# A nanobody against a Synechococcus Hfq-related protein

The nanobody covers a patch of beta strands and adjoining loops on an Hfq-related domain-containing protein from an unclassified Synechococcus. Valine and phenylalanine side chains give the patch a hydrophobic middle, with acidic and basic residues around it. All structures and binding effects here are computed rather than measured, and they may be mistaken.

Target sequence: MGLLTYRFSLADRAVVTDFNTGIPSVRRLQKVIKDRETLEVKLNTGDVFVGQLRWQDPDCLCLADAEGRESLLWRSAIAFIKVRPQS

Starting nanobody: EVQLVESGGGLVQPGRSLTLSCAASGFAVRDYAMGWYRQAPGKQRELVALISSGYSYYADSVKGRFTISRDNAKNSIYLQMNSLRPEDTALYYCAKSNTRIMNRYPEAYPYWGQGTQVTVSS

Computed backbone of the complex, before any changes:
């Protein structure tokens, strides 16, 4: 019982990437979510998404447009983020 | 059938204003990303402004001077151009995407109007 639990816990932690919420970029995006700021996100494809950030995880941002449509944007596809001034 | 008809171009002095219109038919403008592009002689077609889902996006060169808008009842989009400069001289095109996603590159847009000429000169 204990050996299986121990091996599973250590091996899984070694493979899984931790989400470091102390990184300045992550903290800024946490503030964006809290303050309901509008983001302008440019993808490497030339696509531009404008909306509010609903949540984030280690690999993704969830952005909602003005009609509430959600898009999951992979961090690796993002070229540039701008936080728009609040009106 | 999808059609886009631009109007409102003309010859104006620097510092003056113009409003361009794009009348759309065959689809509802509220459902798609649309925008304005421009092409000066010898240059590539370049982004001016985009609109979709309640948001607008502008090229840096026109930000603060140009405003894109949409009138769903008239099924049209507009470009209000203020503080015009000689470098704004170009043929202005209306474009429609097949999606709600705005894209900065003209290659992403399958539908275009014929263009309306804007000339800014003393």
């Amino acid at each position: 019982m204990g050996l299986l639990t121990y091996r599973f816990s250590l091996a899984d932690r070694a493979v899984v990437t931790d989400f470091n919420t102390g990184i300045p970029s992550v903290r800024r995006l946490q503030k964006v979510i809290k303050d309901r700021e509008t983001l302008e996100v440019k993808l490497n494809t030339g696509d531009v998404f404008v909306g509010q950030l609903r949540w984030q995880d280690p690999d993704c941002l969830c952005l909602a447009d003005a009609e509430g449509r959600e898009s999951l944007l992979w961090r690796s596809a993002i070229a540039f983020i701008k936080v728009r001034p609040q009106s | 059938e999808v059609q886009l008809v631009e109007s409102g171009g003309g010859l104006v002095q620097p510092g003056r204003s113009l409003t361009l219109s794009c009348a759309a038919s065959g689809f509802a403008v509220r459902d798609y990303a649309m925008g304005w592009y421009r092409q000066a002689p010898g240059k590539q077609r370049e982004l001016v402004a985009l609109i979709s889902s309640g948001y607008s996006y502008y090229a840096d060169s026109v930000k603060g001077r140009f405003t894109i808008s949409r009138d769903n009842a008239k099924n049209s989009i507009y470009l209000q151009m203020n503080s015009l400069r000689p470098e704004d001289t170009a043929l202005y095109y209306c474009a429609k995407s097949n999606t709600r996603i705005m894209n900065r590159y003209p290659e992403a847009y399958p539908y275009w109007g014929q263009g309306t000429q804007v000339t800014v000169s003393s």

Numbering is sequential along each chain and follows no antibody scheme. Target residues are labelled as such, and all others belong to the binder.

In the starting design, Tyr55 of the CDR2 loop rests against target Thr38, Val50, Gly51, Asp65 and Ala66, while Tyr57 lies on target Glu40, Lys42 and Val48. CDR3 residues 101 to 105 follow the target from Thr45 to Phe49, partly through backbone hydrogen bonds. This design is the first reference, and each variant is built from and compared with the reference, the best design so far.

## 1. Tyr55 to Lys and Ser56 to Trp

In the variant with Tyr55 to Lys and Ser56 to Trp, the predicted interaction with the target is greatly weakened. In the reference, Tyr55 packs broadly and the Ser56 backbone hydrogen-bonds to target Arg84. The variant cannot be placed reliably, so its contacts are unknown. Losing the aromatic ring or adding bulk beside it could each be responsible.

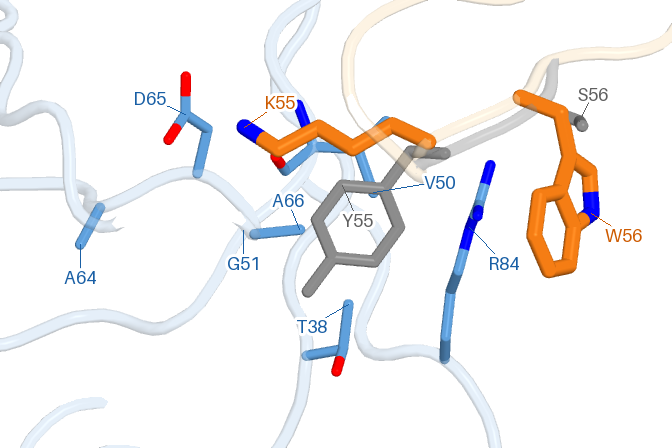
Tyr55 to Lys and Ser56 to Trp, overlaid on the reference pose near target Val50, Asp65 and Arg84, with old side chains gray, new ones orange and target residues blue. Here and below, any dashes link polar atoms that lie close in one sampled model; a bond that most other predictions lack is treated as absent in the text.

## 2. Val29 to Leu and Ser53 to Gly

Val29 to Leu with Ser53 to Gly gives what is predicted to be a better binder. Ser53 lies against target Asp65, whereas Gly53 makes a backbone-to-backbone hydrogen bond with target Ala66. Salt bridges also appear from Arg70 to target Glu67 and from Arg100 to target Asp65. Glycine may let the loop settle closer, although Leu29 could contribute indirectly, since position 29 has no lasting contact in either form. This variant becomes the reference.

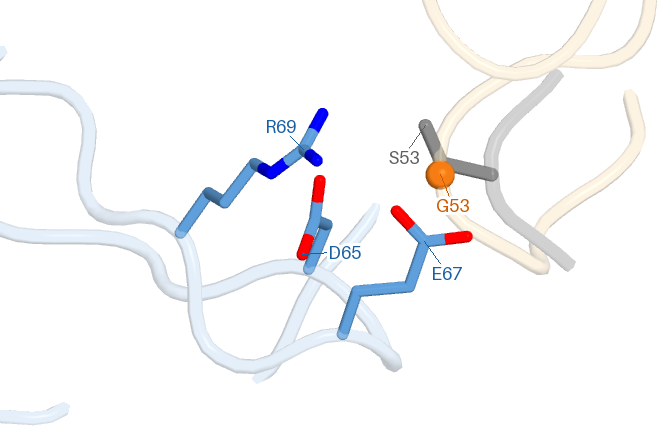
Ser53 to Gly beside target Asp65, Glu67 and Arg69.

## 3. Tyr55 to Met and Ile101 to Val

Under Tyr55 to Met and Ile101 to Val, computed binding is far worse. No dependable binding geometry emerges. Methionine lacks the flat ring of Tyr55, and valine shortens the side chain that covers target Asp47 and Phe49, so packing may suffer in both loops.

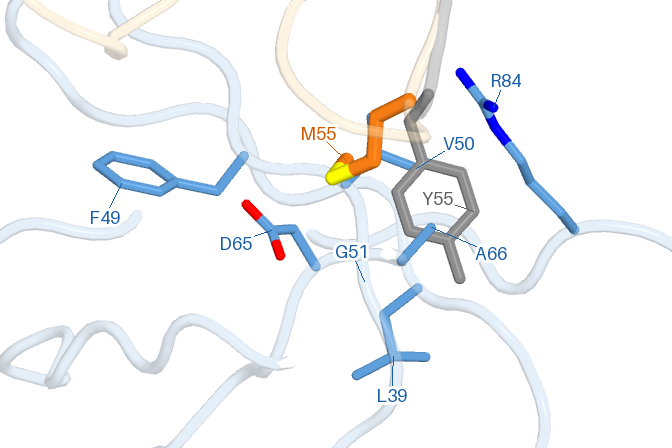
Tyr55 to Met, overlaid on the reference pose near target Val50, Gly51, Asp65 and Ala66.

## 4. Gly54 to Glu and Asn103 to Tyr

With Gly54 to Glu and Asn103 to Tyr, the modelled interaction is much weaker. In the reference, Gly54 grazes target Ala66 and Glu67, and Asn103 hydrogen-bonds to target Asp47 and the backbone of target Thr45. The variant's placement is uncertain. Plausible causes are repulsion between Glu54 and target Glu67, or a tyrosine too large for the asparagine's polar site.

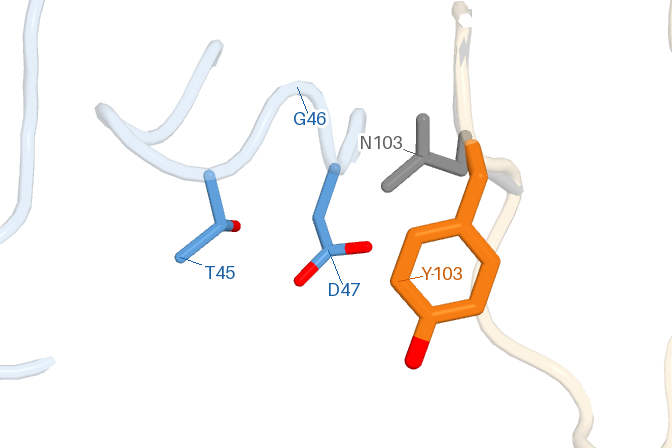
Asn103 to Tyr, overlaid on the reference pose near target Thr45, Gly46 and Asp47.

## 5. Arg104 to Glu and Ala108 to Arg

Arg104 to Glu with Ala108 to Arg is expected to make a better binder. Arg104 holds a positive charge close to target Lys42. Glu104 turns that into a salt bridge and keeps the backbone hydrogen bond to target Gly46. Arg108 pairs with target Asp47, where alanine has no stable contact.

Tyr57 loses its hold on target Lys42, and Arg100 its bridge to target Asp65, but improved charge matching appears to outweigh this. Both mutations enter the reference.

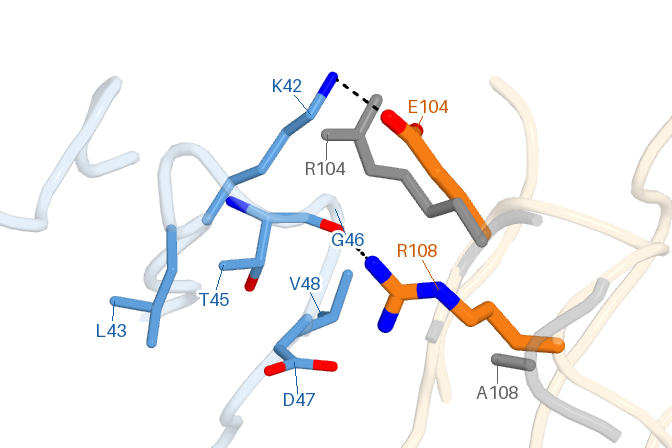
Arg104 to Glu and Ala108 to Arg with target Lys42, Gly46, Asp47 and Val48.

## 6. Tyr55 to Phe, Ser56 to Tyr and Glu104 to His

Under Tyr55 to Phe, Ser56 to Tyr and Glu104 to His, predicted binding is far worse. Together they remove the hydroxyl at 55, add a large ring near target Arg84 and withdraw the acid that pairs with target Lys42. The resulting complex is too uncertain to show which matters most.

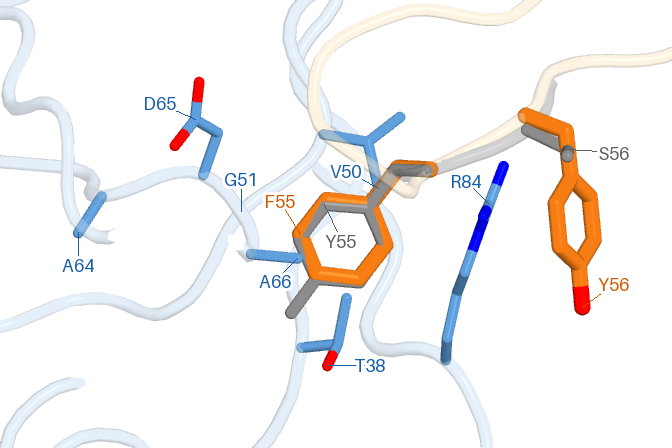
Tyr55 to Phe and Ser56 to Tyr near target Val50, Asp65 and Arg84.

## 7. Gly53 to Glu and Arg100 to Gly

In the variant with Gly53 to Glu and Arg100 to Gly, the computed interaction is sharply weakened. Glu53 gives up the backbone hydrogen bond to target Ala66 and presses against the like-charged target Glu67. Gly100 loses the arginine's salt bridge to that same glutamate and its packing on target Arg69. Adding an acid here while removing a base probably sets up repulsion.

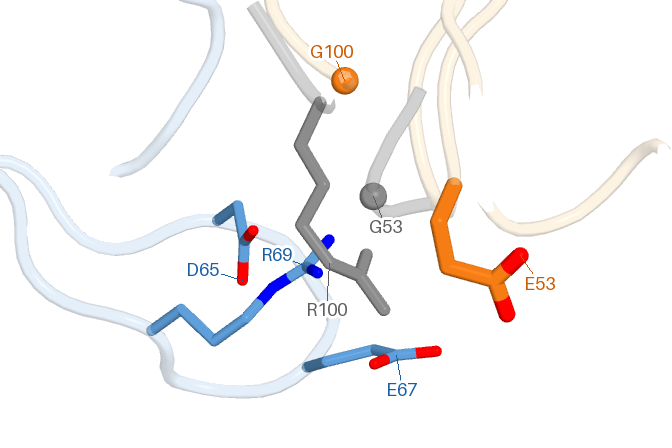
Gly53 to Glu and Arg100 to Gly with target Asp65, Glu67 and Arg69.

## 8. Tyr55 to Phe

Tyr55 to Phe alone yields a worse predicted binder. Phenylalanine rests on the same target residues as tyrosine, so the contacts do not explain the drop. The only chemical difference is the hydroxyl, which may suit the partly polar rim of this site.

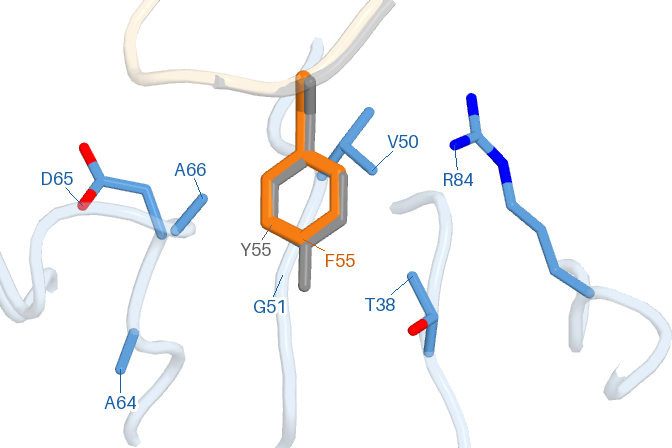
Tyr55 to Phe among target Thr38, Val50, Gly51, Asp65 and Ala66.

## 9. Tyr55 to Asn and Asn103 to Leu

Under Tyr55 to Asn and Asn103 to Leu, modelled binding is much worse. Asn55 hydrogen-bonds to the backbone of target Ala66, but its packing shrinks to target Val50. Leu103 has no polar group to replace the asparagine's bonds and only brushes target Asp47, while Glu104 loses its backbone bond to target Gly46. Gains elsewhere, including a salt bridge from Arg100 to target Asp65, apparently fail to compensate.

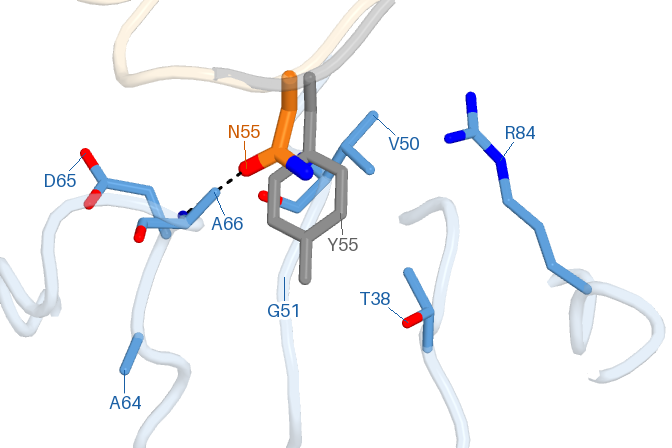
Tyr55 to Asn near target Thr38, Val50 and Ala66.

## 10. Arg100 to Gln and Arg108 to Gln

With Arg100 to Gln and Arg108 to Gln, the predicted interaction is roughly preserved. The salt bridges to target Glu67 and Asp47 disappear, and Gln108 finds no steady partner. Gln100, however, hydrogen-bonds to target Arg69, replacing a close approach of like charges. Either the gains and losses cancel or these bridges contribute little. The reference keeps both arginines.

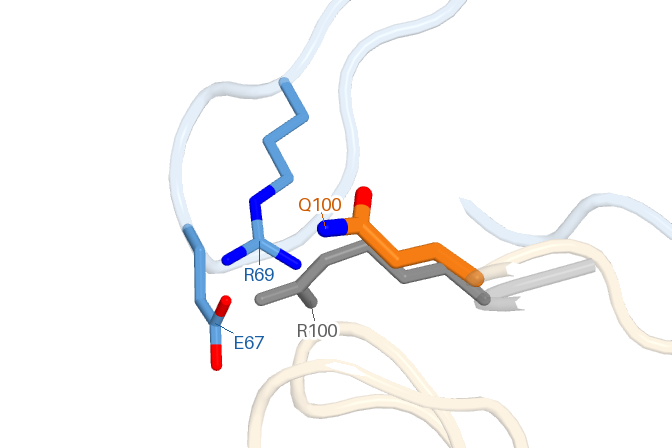
Arg100 to Gln beside target Glu67 and Arg69.

## 11. Tyr55 to Phe and Met102 to Leu

Tyr55 to Phe with Met102 to Leu is computed to be a far worse binder. Phe55 retains the ring's contacts. Leu102 keeps the backbone hydrogen bond with target Val48 but packs on that residue instead of target Val50, and Asn103 loses its bond to target Thr45. The drop exceeds that of Tyr55 to Phe alone, suggesting that branched leucine adds a cost in this setting.

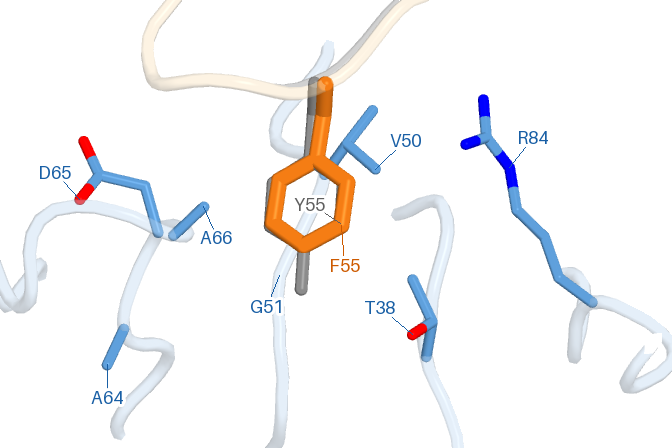
Tyr55 to Phe with target Val50, Gly51 and Asp65.

## 12. Tyr105 to Asp

Under Tyr105 to Asp, predicted binding is better. Tyr105 lies on target Gly46, whereas Asp105 has no persistent contact. Asn103 gains a hydrogen bond to the backbone of target Gly46, although some packing by Asn103 and Glu104 is lost, as is the bridge from Arg100 to target Glu67. Removing the ring may help CDR3 settle, but the contacts give no clear explanation. Asp105 joins the reference.

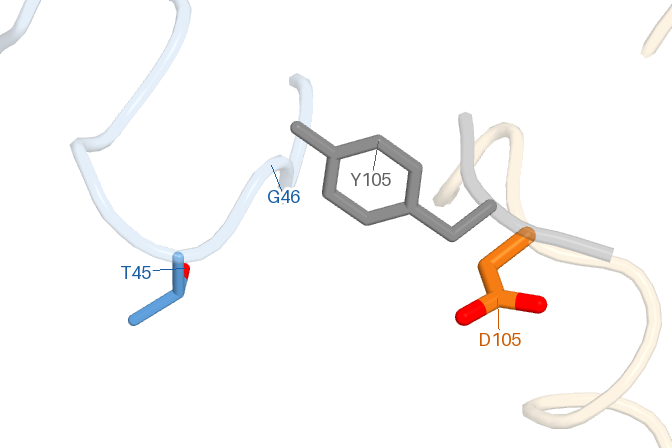
Tyr105 to Asp near target Thr45 and Gly46.

## 13. Gly54 to Leu and Ile101 to His

In the variant with Gly54 to Leu and Ile101 to His, the modelled interaction is greatly weakened. Leu54 packs against target Ala66, which glycine only grazes, but Gly53 loses its backbone bond there. Tyr55 also leaves target Thr38 and Arg70 leaves target Glu67, as though the added bulk displaces CDR2. His101 only skims target Asp47 and Phe49, where isoleucine packs. New salt bridges from Asp60 to target Lys82 and Lys63 to target Glu40 do not rescue the variant.

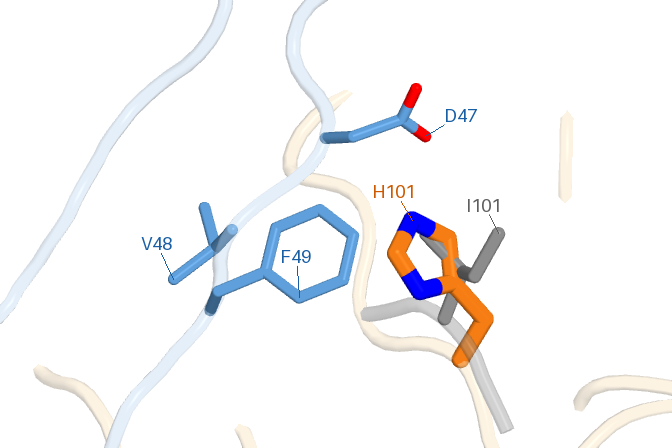
Ile101 to His beside target Asp47, Val48 and Phe49.

## 14. Asn103 to Gln

Asn103 to Gln is expected to give a worse binder. Asn103 hydrogen-bonds to target Asp47 and the backbone of target Thr45 and Gly46. Gln103 loses these bonds and makes only glancing contact, though Met102 gains packing on target Val50. Since the amide group is the same, the extra methylene probably carries it out of position.

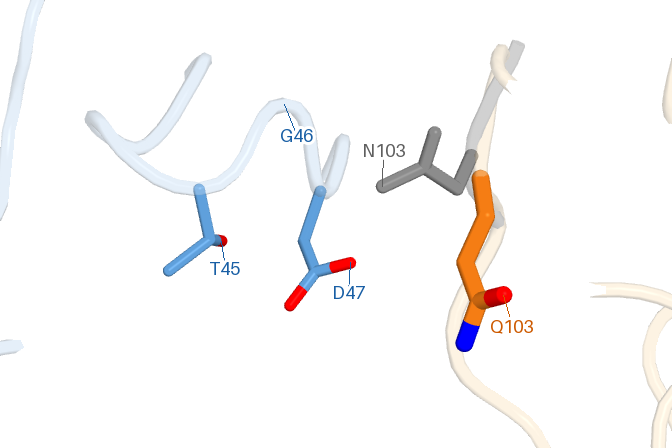
Asn103 to Gln with target Thr45, Gly46 and Asp47.

## 15. Gly53 to Pro and Ile101 to Gln

Under Gly53 to Pro and Ile101 to Gln, computed binding is far worse. Proline restricts the backbone and has no amide hydrogen, which may explain why the bond to target Ala66 disappears. Gln101 still covers target Asp47 and Phe49 and adds a hydrogen bond to the backbone of target Val48. The Asp60 and Lys63 bridges appear again, while Arg70 parts from target Glu67 and Asn103 loses its bond to target Gly46. Either mutation could contribute to the drop.

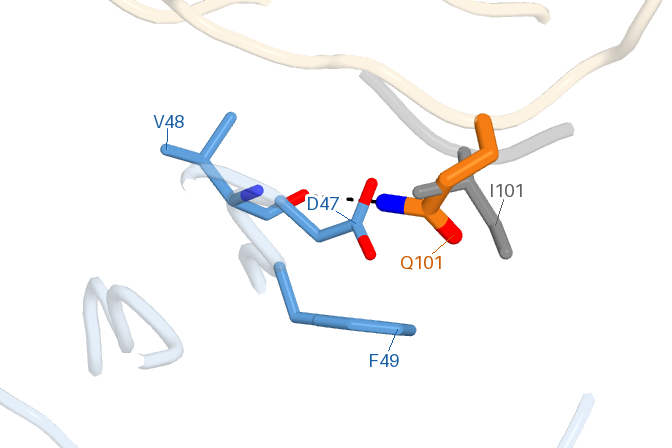
Ile101 to Gln beside target Asp47, Val48 and Phe49.

## 16. Met102 to Ser

In the Met102 to Ser variant, the predicted interaction is severely weakened. Met102 both packs against target Val48 and pairs with its backbone, whereas the variant has no trustworthy bound position. Serine could in principle make the same backbone bond, so the long hydrophobic side chain probably helps hold this segment in place.

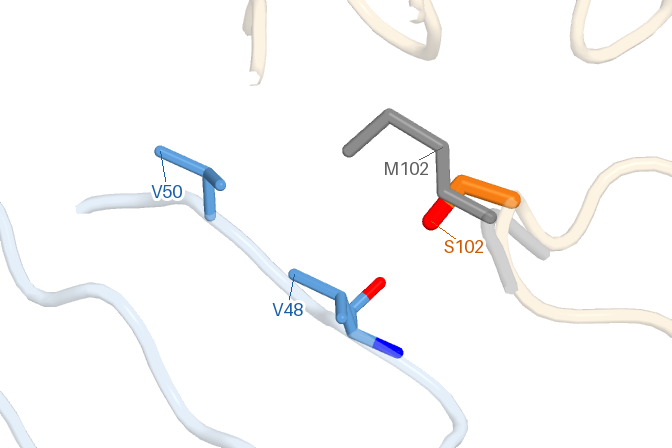
Met102 to Ser, overlaid on the reference pose near target Val48 and Val50.

## 17. Met34 to Thr, Ser56 to Gly and Ser97 to Gly

Met34 to Thr, Ser56 to Gly and Ser97 to Gly together make a better predicted binder. Positions 34 in CDR1 and 97 in CDR3 have no sustained target contact before or after, and Gly56 keeps the backbone hydrogen bond to target Arg84. The Arg30 backbone gains a bond to target Arg69. The benefit may come from altered loop shape and cannot be assigned to any one mutation. All three are kept.

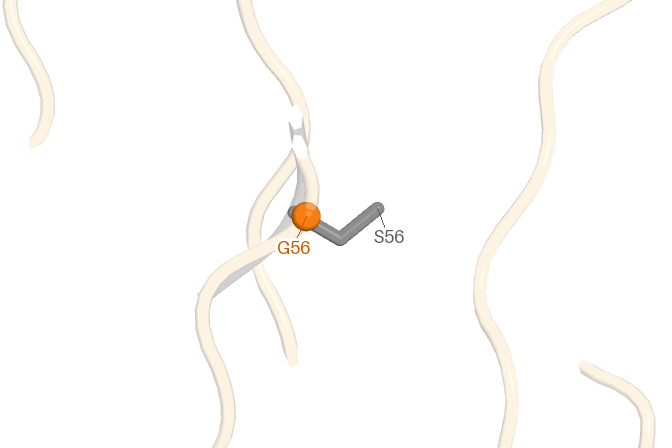
Close-up of Ser56 to Gly.

## What this target wants from a binder

Variant 17 is the best design overall, with a confidently modelled interface and far better predicted binding than the start. It carries Leu29, Thr34, Gly53, Gly56, Gly97, Glu104, Asp105 and Arg108.

Final sequence: EVQLVESGGGLVQPGRSLTLSCAASGFALRDYATGWYRQAPGKQRELVALISGGYGYYADSVKGRFTISRDNAKNSIYLQMNSLRPEDTALYYCAKGNTRIMNEDPERYPYWGQGTQVTVSS

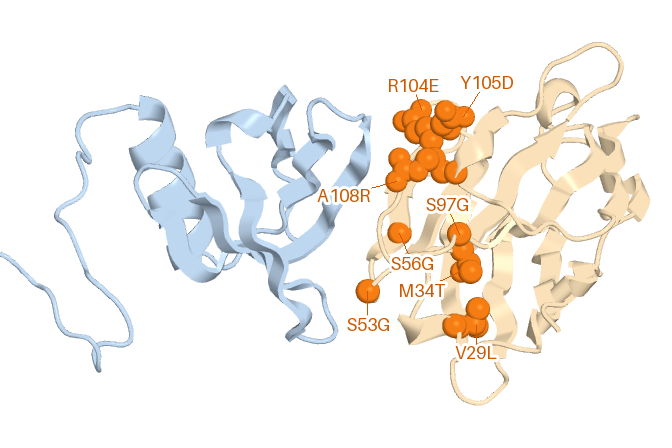
The final complex, with the target pale blue, the binder pale orange and side chains that differ from the start as orange spheres.

The predictions favor an interface carried by Tyr55, Met102 and Asn103, each supported by a single-mutation comparison. Position 55 prefers an aromatic ring with its hydroxyl, against target Val50 and its neighbors. Position 102 suits a long, unbranched hydrophobic side chain at target Val48, and position 103 a short amide that reaches target Gly46 and Asp47. Isoleucine at 101 and glycines at 53, 54 and 56 also appear favored, although that evidence comes only from combined mutations.

Around this core, the predictions favor an acid at 104 facing target Lys42, introduced together with Arg108 facing target Asp47, and aspartate over tyrosine at 105. The final model also pairs Asp31 with target Arg69 and Arg70 with target Glu67. Salt bridges alone are a poor guide, however: the arginines at 100 and 108 can be exchanged together for glutamine with little predicted effect, and several much poorer variants gain bridges. The predictions argue against bulky or acidic residues at 53 and 54, proline at 53, large rings at 56, and trading the core's packing and hydrogen bonds for charge pairs at its edge.